# Side-chain substitutions in a minibinder against an HtaA domain-containing protein

The target is an HtaA domain-containing protein from *Nocardioides*, possibly a single domain of it.

Target sequence: MSAILPTPRSARWLTRATVACAALIAGSTLAPTAAEASTPSPVSSVTWNLRTSWVDYLTNPAWYGYTGQGSVAVTSSNGGTSTAGSPDTSWSFGIGFTPTNYAYDYAFDVASDSGSPRTVVLEGGLDFDMSAHSIDISLSDLKIQDNSSGPEQLLVDASYVPVGGTEQHLYDTAAFEISETATSGLYTVTLTEDGAEIFNGGSNGSYAEGDAFGSVAFS

Starting minibinder sequence: SAKEKFEETREEVEKLTPGQYDAVFGYIKEVEKYLRSVYAARSEIDDDRLYSLLQKLYDGVKEQLA

Folding the sequences together gives this model.
Amino acid sequence: MSAILPTPRSARWLTRATVACAALIAGSTLAPTAAEASTPSPVSSVTWNLRTSWVDYLTNPAWYGYTGQGSVAVTSSNGGTSTAGSPDTSWSFGIGFTPTNYAYDYAFDVASDSGSPRTVVLEGGLDFDMSAHSIDISLSDLKIQDNSSGPEQLLVDASYVPVGGTEQHLYDTAAFEISETATSGLYTVTLTEDGAEIFNGGSNGSYAEGDAFGSVAFS
Amino acid sequence: SAKEKFEETREEVEKLTPGQYDAVFGYIKEVEKYLRSVYAARSEIDDDRLYSLLQKLYDGVKEQLA
Repeated sequence: MSAILPTPRSARWLTRATVACAALIAGSTLAPTAAEASTPSPVSSVTWNLRTSWVDYLTNPAWYGYTGQGSVAVTSSNGGTSTAGSPDTSWSFGIGFTPTNYAYDYAFDVASDSGSPRTVVLEGGLDFDMSAHSIDISLSDLKIQDNSSGPEQLLVDASYVPVGGTEQHLYDTAAFEISETATSGLYTVTLTEDGAEIFNGGSNGSYAEGDAFGSVAFS
Repeated sequence: SAKEKFEETREEVEKLTPGQYDAVFGYIKEVEKYLRSVYAARSEIDDDRLYSLLQKLYDGVKEQLA
């Protein structure tokens, strides 16, 4: 039992009792109740509302002219789309740049939804580029996969180029976890340790495991 | 001029990393709302007052990063 884990203090006392209750619940073989209740079926598309600050950094020049020199692009896009944002030009006066369109929602058609564990395979991927700031991150082969021991996972193939380094490649990497919200079919997206490594390496950022990275909606 | 002073402060806040931008993002979004109302009234505000306000807001960004 780890007292150093980032759990609330009251949860330490409840952790021992909760573990006993969780063991009784986990001893149940009613797996369909836990997994299927959290992911709608059937699913024909998935929309990822990316982390707003990340998309703004790449695509929205409104604050500094320093941001917004990059792009978020859907790759191999049978099912990927973007919803154009409204550039905020109302306070860009004095910095002398032209507003650009940007989008926060990226939709992917479902290629397949099958398997044990259930795996929702998405068509398309995402390129995050801003050469002026040495950002070059590509996500492909996107899959949302049930996880019997925790939140569902968003698996990616990833490539990225660390500053001063060589291109890195990861395959079928659980870079994100998704967790159900109070709204049916809407899930928060958070970085795993591997996800934080991809974005830190590919953008010279300071992301951490558990950082919010937007939301996904199943439809 | 107030404009020139503002441009110097803007240059001092340049080259945010994604992590730094993320750290100040909440502050930036609050300032965006305020700036929209200032911009809507732009013709009623002289340049010195406008750029002095912008200077103060950008100084706020620097404070959030410190």

All structures and binding outcomes described here are computational predictions, and none has been measured.

## 1. Phe25Val

The predicted outcome of Phe25Val, in the binder's second helix, is a loss of binding. Valine is smaller than phenylalanine and less favorable in a helix, but neither the starting design nor the mutant docks convincingly, so no contact explains the difference. The starting sequence remains the working design.

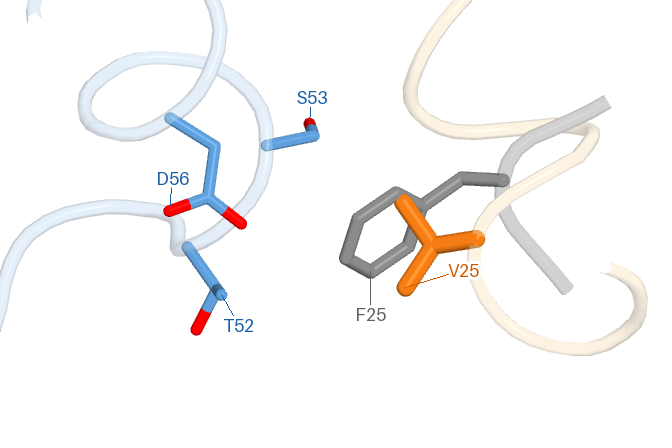
Phe25Val near target Thr52, Ser53 and Asp56, with the old side chain in gray, the new one in orange and target residues in blue. Dashes in these pictures mark polar contacts in a single prediction; the description keeps to bonds found in a majority of the models.

## 2. Leu16Met

The complex with the Leu16Met mutant is predicted to be much tighter than that with the working design. A defined binding mode now emerges, in which Met16, in the loop after the first helix, lies against target Trp63 and makes a backbone hydrogen bond to target Tyr57. Leucine has the same backbone, so the advantage may come from methionine's flexible, unbranched side chain fitting more easily beside the indole ring. Met16 is carried forward.

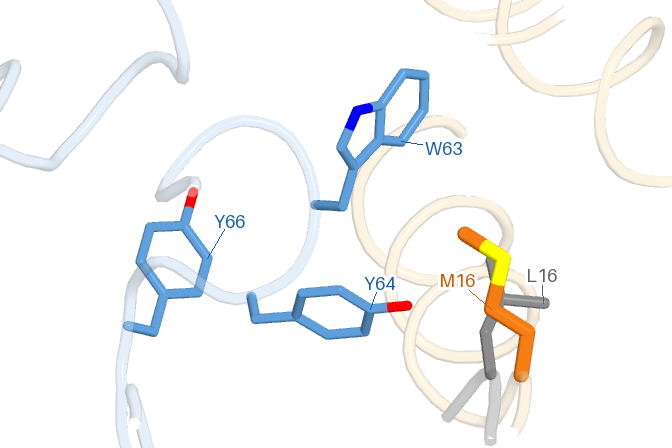
Leu16Met with target Trp63, Tyr64 and Tyr66.

## 3. Phe6Tyr

In the model, the Phe6Tyr mutant looks like a large improvement. Phe6, in the first helix, has no persistent contact with the target, whereas Tyr6 hydrogen-bonds to the backbone of target Ala62 and packs against Trp63 and Phe97. The added hydroxyl plausibly fixes the ring in place among these aromatic neighbors.

The binder also repositions. Its Arg10 reaches target Trp63, its Tyr21 hydrogen-bonds to Asp56, and its Arg36 bonds to the Thr100 backbone. In exchange, binder Glu32 and Tyr39 stop packing against Trp63 and Ser92, respectively, and binder Tyr58 gives up its bond to the Ala62 backbone. Tyr6 joins the working design.

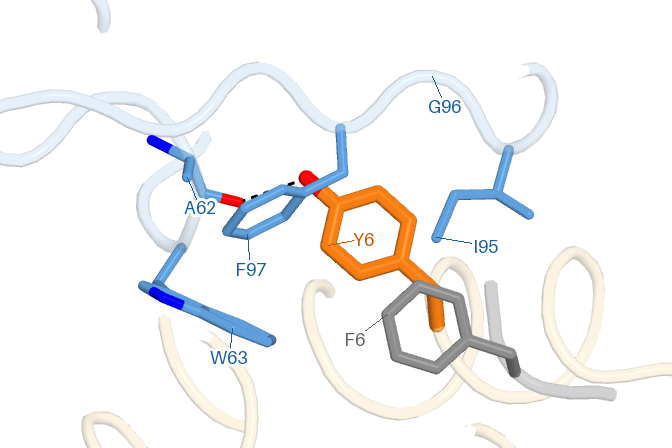
Phe6Tyr with target Ala62, Trp63, Ile95 and Phe97, the old binder superposed on the new pose.

## 4. Phe25Ile

With Phe25Ile, predicted binding deteriorates sharply. In the working design, Phe25 rests on Thr52, Ser53 and Asp56 of a target helix, while the mutant has no reliable placement. Together with the valine result, this suggests that a broad, flat ring covers this surface better than a β-branched aliphatic side chain. Phe25 is retained.

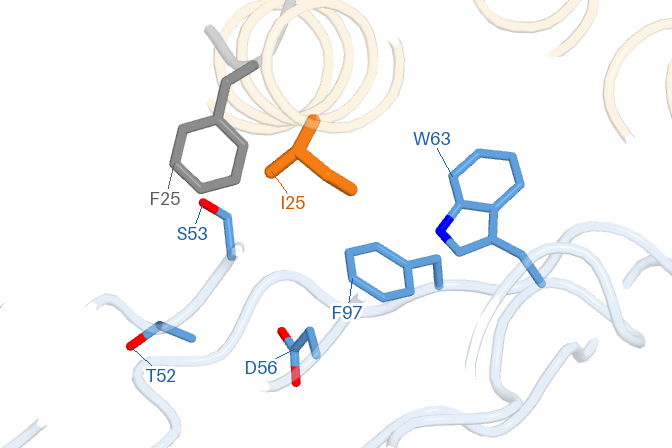
Phe25Ile with target Thr52, Ser53, Asp56, Trp63 and Phe97.

## 5. Tyr39Phe

Tyr39Phe is predicted to make the binder engage the target far less well. Tyr39, late in the second helix, packs against target Trp91, and without its hydroxyl the binder no longer docks convincingly. Since the ring is preserved and the hydroxyl has no identified partner on the target, the contacts do not explain the loss. The substitution is discarded.

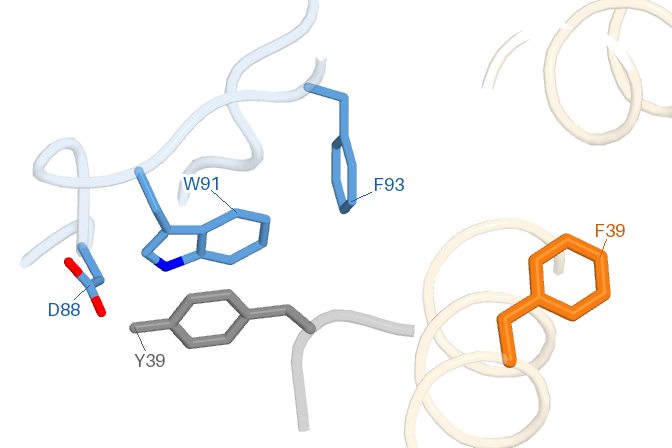
Tyr39Phe with target Asp88, Trp91 and Phe93, the mutant superposed on the earlier pose.

## 6. Leu35Asp

Leu35Asp seems to do little to predicted binding. Leu35, in the second helix, packs against target Phe97, and Asp35 touches both Phe97 and Phe93. Binder Leu50 also gains contact with Phe93, while binder Arg36 loses a hydrogen bond to target Asn101. A carboxylate is usually costly beside nonpolar rings, so the site may be partly exposed to water, or the changes may offset one another. The working design keeps Leu35.

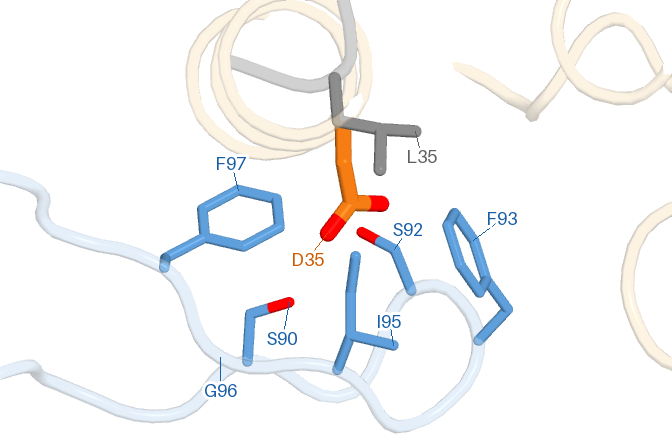
Leu35Asp with target Ser92, Phe93, Ile95 and Phe97.

## 7. Tyr39Leu

The computed outcome of Tyr39Leu is a large loss of binding. The packing of binder Tyr39 against target Trp91 gives way to a complex with no dependable orientation. Leucine, like phenylalanine, is nonpolar, so hydrophobicity alone appears insufficient here. Tyr39 stays.

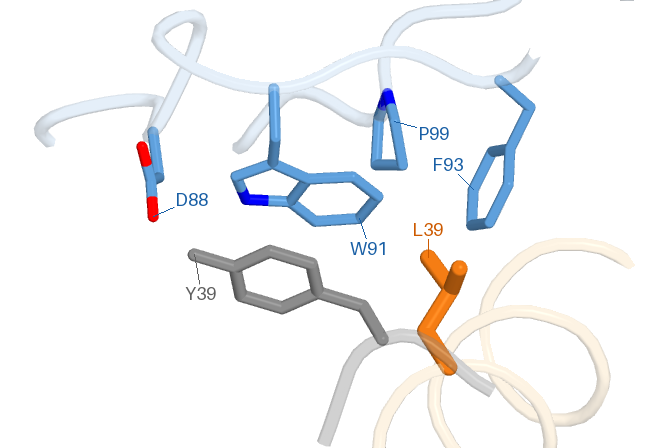
Tyr39Leu with target Asp88, Trp91, Phe93 and Pro99, the mutant overlaid on the earlier pose.

## 8. Tyr6Phe, Arg10Gln, Glu14Asn and Ile28Met

The mutant combining Tyr6Phe, Arg10Gln, Glu14Asn and Ile28Met is expected to bind much less tightly than the working design. In the first helix, Phe6 loses the Ala62 hydrogen bond and the packing against Trp63 and Phe97, meeting target Ile95 instead. Gln10 leaves Trp63 and only grazes Ala62, Tyr64 and Ile95. Asn14 keeps a backbone bond to target His133 but trades Tyr64 and Tyr66 for Trp63. In the second helix, Met28 contacts Trp63 as Ile28 does.

As the binder shifts, its Tyr21 meets Trp63, its Glu32 loses a hydrogen bond to that residue, and its Arg36 loses its bonds to Thr100 and Asn101. Reverting position 6 is a likely contributor, given mutant 3, although the other substitutions may share the cost. None is kept.

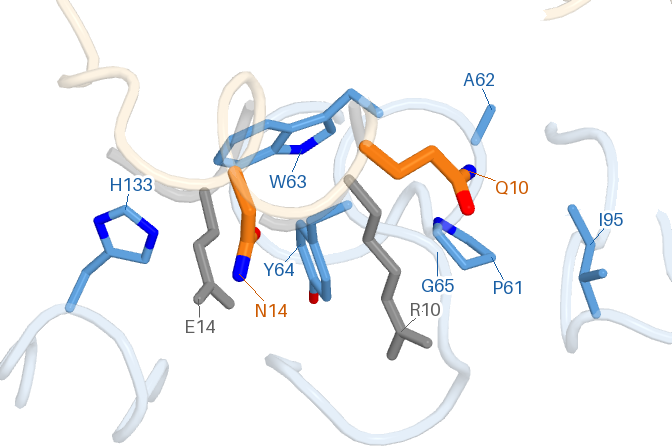
Glu14Asn and Arg10Gln with target Ala62, Trp63, Tyr64, Ile95 and His133, the old binder superposed on the new pose.

## 9. Lys3Arg, Met16Gln, Ile45Leu and Leu54Phe

Taken together, Lys3Arg, Met16Gln, Ile45Leu and Leu54Phe look like a large step backward in predicted binding. In the working design, Lys3 in the first helix lies against target Ile95, and the Met16 backbone bonds to Tyr57. Ile45, in the loop before the third helix, touches target Phe93, and Leu54, within that helix, touches Trp63. The mutant finds no credible binding mode. A polar glutamine at 16 or a bulkier ring at 54 could be responsible, but the effects cannot be separated. The set is discarded.

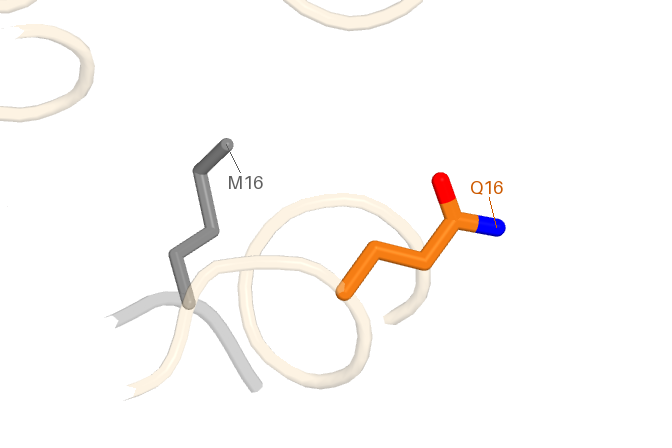
Met16Gln in the mutant overlaid on the earlier pose, with no target residue near enough to be drawn.

## 10. Glu14Tyr, Met16Thr, Glu32Tyr and Leu54Met

With Glu14Tyr, Met16Thr, Glu32Tyr and Leu54Met, modelled binding falls steeply, and the binder's position becomes uncertain. Binder Glu14 ordinarily packs against target Tyr64 and Tyr66, while Met16 and Leu54 contact Tyr57 and Trp63, respectively. Glu32, in the second helix, sits near the like-charged target Asp56 but hydrogen-bonds to Asn60 and Trp63. Tyrosine removes that repulsion, yet it adds bulk and may sacrifice the bonds. No single substitution can be blamed, and the working design is unchanged.

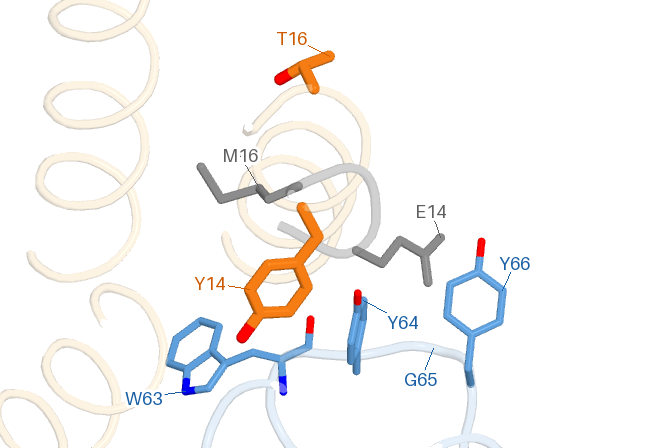
Glu14Tyr and Met16Thr with target Trp63, Tyr64 and Tyr66, the mutant superposed on the earlier pose.

## 11. Ile45Thr

Ile45Thr is predicted to make the binder hold the target much more weakly. Ile45 packs against target Phe93, but the smaller, more polar threonine maintains no contact. The binder shifts, and although its Tyr58 meets Trp63, its Tyr6 loses the interactions with Ala62, Trp63 and Phe97. A nonpolar contact in this loop may therefore help orient the whole binder. Ile45 is retained.

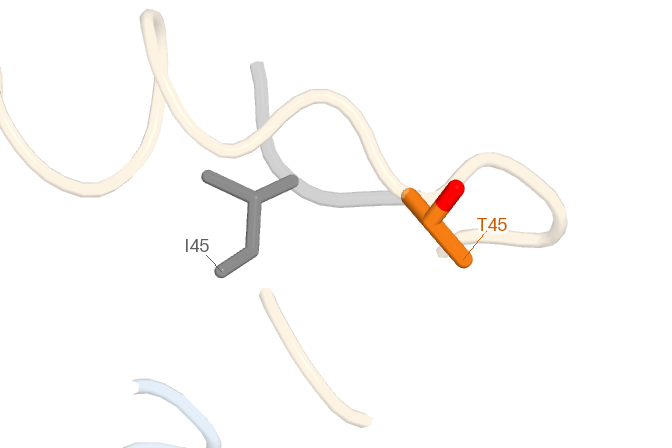
Ile45Thr with the old binder superposed on the new pose and no target residue within drawing range.

## 12. Lys3Glu, Thr17Leu, Leu35Tyr and Leu54Met

The combination of Lys3Glu, Thr17Leu, Leu35Tyr and Leu54Met seems to hurt predicted binding badly, leaving no well-defined complex. Binder Lys3, Leu35 and Leu54 otherwise pack against target Ile95, Phe97 and Trp63, respectively, and the loop residue Thr17 only brushes Tyr57 and Asn204. Tyr35 might crowd Phe97, and Leu17 removes a side chain well suited to capping the start of the second helix. Neither possibility is tested alone, and the set is not adopted.

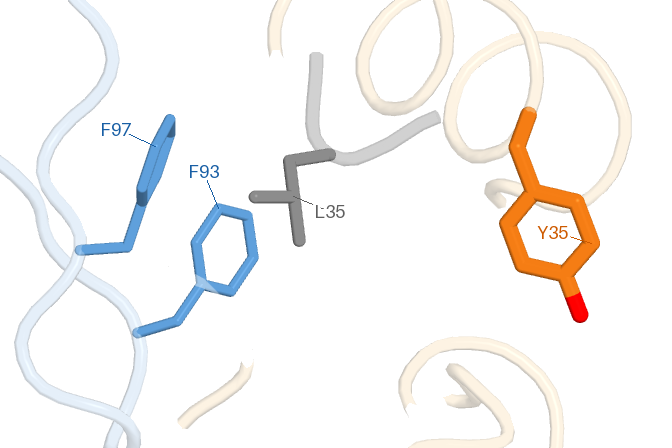
Leu35Tyr with target Phe93 and Phe97, the mutant overlaid on the earlier pose.

## 13. Tyr39Met

The outcome of Tyr39Met is a large predicted loss of binding. Again, replacing the tyrosine that lies against target Trp91 leaves the binder without a reliable placement. Phenylalanine, leucine and methionine all lack the phenolic hydroxyl, which suggests that it matters, although the contacts do not reveal how. Tyr39 remains.

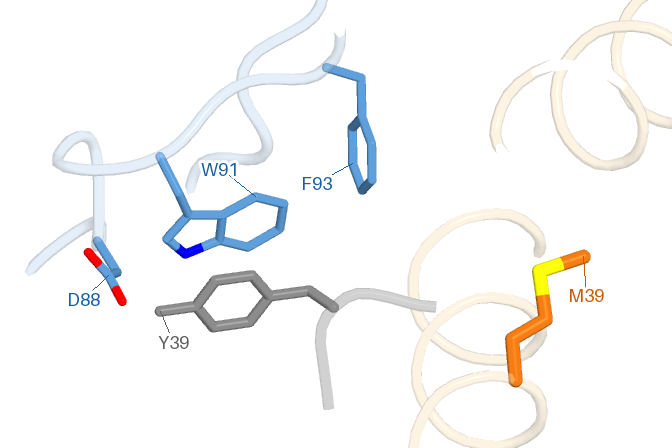
Tyr39Met with target Asp88, Trp91 and Phe93, the mutant superposed on the earlier pose.

## 14. Tyr21Val, Ile28Leu, Lys29Phe and Glu32Lys

The complex bearing Tyr21Val, Ile28Leu, Lys29Phe and Glu32Lys is computed to be far weaker than that of the working design, and its geometry is uncertain. All these positions lie in the binder's second helix. Tyr21 hydrogen-bonds to target Asp56 and packs against it and Tyr57, while Lys29 forms a salt bridge with Asp56. Ile28 rests on Trp63, and Glu32 bonds to Asn60 and Trp63. Valine and phenylalanine cannot supply polar partners for Asp56, and any attraction from Lys32 is apparently not enough to compensate. These substitutions are dropped.

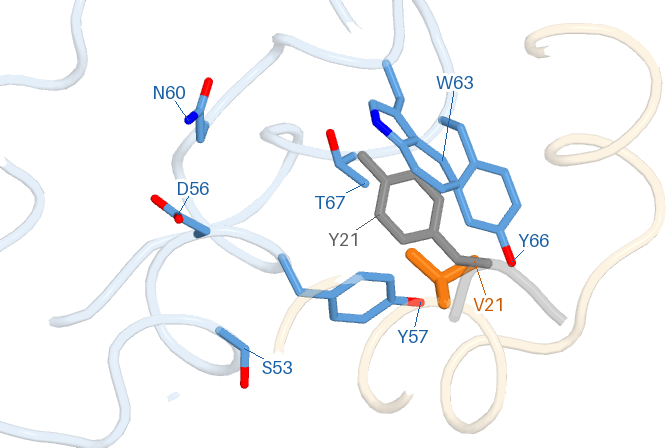
Tyr21Val with target Ser53, Asp56, Tyr57, Asn60 and Trp63.

## 15. Glu11Arg, Glu14Asn, Arg36Asn and Ile45Val

The mutant with Glu11Arg, Glu14Asn, Arg36Asn and Ile45Val looks like an improvement in predicted binding. Asn14 keeps the packing against target Tyr64 and the backbone bond to His133, and it exchanges Tyr66 for Thr67, with which it forms a hydrogen bond. Val45 preserves the Phe93 contact. Valine resembles threonine in shape, so the contrast with mutant 11 points to a need for nonpolar character.

Asn36, in the second helix, gives up arginine's bonds to target Thr100 and Asn101 and only skims Thr89 and Pro99, suggesting that those bonds are dispensable. Position 11, in the first helix, has no lasting target contact with either side chain. The Thr67 bond may contribute to the gain, but Glu14Asn is never isolated and also appears in the poorer mutant 8. All four substitutions enter the working design.

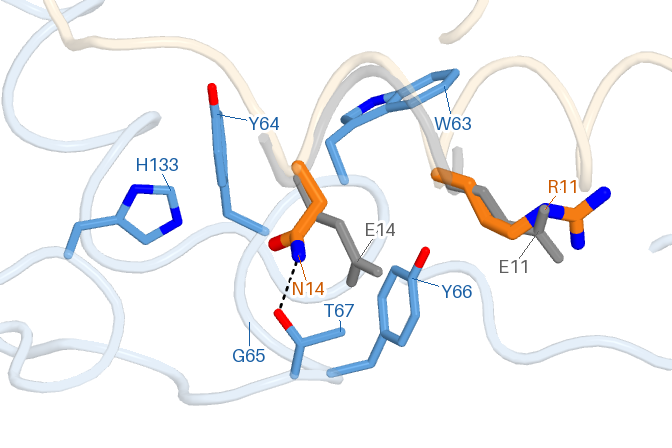
Glu14Asn and Glu11Arg with target Trp63, Tyr64, Tyr66, Thr67 and His133.

## 16. Arg10Gln, Ser37Asp, Arg49Lys and Val61Ala

With Arg10Gln, Ser37Asp, Arg49Lys and Val61Ala, predicted binding worsens greatly. Gln10 still packs against target Trp63 and adds a hydrogen bond to the Ala62 backbone, but the binder shifts and its Tyr6 loses contact with Trp63. Position 37 in the second helix and positions 49 and 61 in the third have no sustained target contact before or after, though they could affect the binder's fold. Arg10Gln occurs in two much poorer mutants, which makes it suspect without establishing it as the cause. The set is discarded.

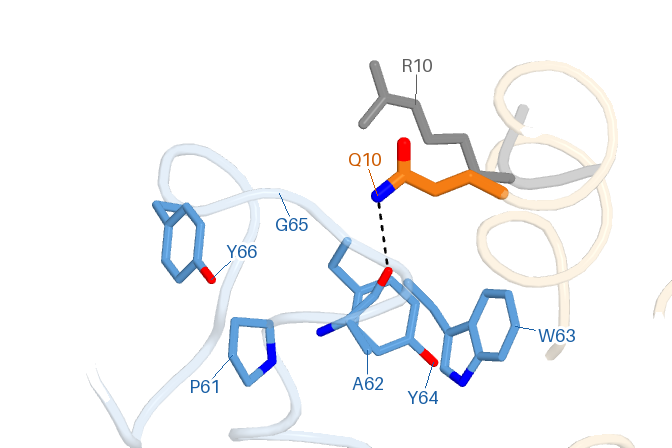
Arg10Gln with target Pro61, Ala62, Trp63 and Tyr64.

## The resulting design and the preferences of the target

The best design overall is mutant 15, which differs from the start by Phe6Tyr, Glu11Arg, Glu14Asn, Leu16Met, Arg36Asn and Ile45Val. It is predicted to bind far better than the starting design, and its interface is modelled with confidence.

Final minibinder sequence: SAKEKYEETRREVNKMTPGQYDAVFGYIKEVEKYLNSVYAARSEVDDDRLYSLLQKLYDGVKEQLA

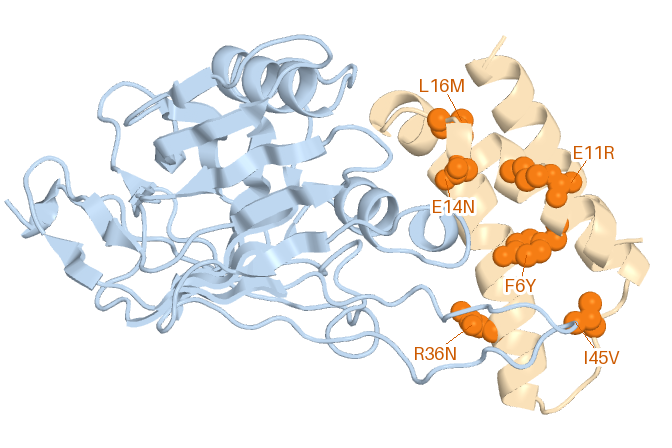
The whole final complex, with the target in pale blue, the binder in pale orange and side chains that differ from the start as orange spheres.

The predictions favor a binder that surrounds target Trp63, here with Tyr6, Arg10, Val13, Ile28, Val31, Leu54 and Leu57, while Glu32 hydrogen-bonds to it and to Asn60. Tyrosine is preferred at binder position 6, where it also bonds to the Ala62 backbone. Methionine is preferred to leucine at 16, although its remaining contact is a backbone bond to Tyr57. Asparagine at 14 is compatible with the neighboring Tyr64, Thr67 and His133.

Around the target helix that carries Asp56, the models favor an aromatic ring at binder position 25 and polar partners for the aspartate, supplied by Tyr21 and Lys29. Binder Asp22 also pairs with target Arg51, and binder Pro18 sits against Trp54, Tyr57, Ser203 and Tyr207, though neither position is varied. At the target's aromatic loop, the models favor tyrosine at binder position 39 against Trp91 and isoleucine or valine at 45 against Phe93, while position 35 accepts either leucine or aspartate.

The predictions argue against removing the hydroxyl from Tyr6 or Tyr39, placing β-branched aliphatic residues at 25, or introducing a polar residue such as threonine at 45. Less certainly, because the evidence comes from combined substitutions, they also disfavor replacing Arg10 or Leu54 and stripping target Asp56 of its partners Tyr21 and Lys29.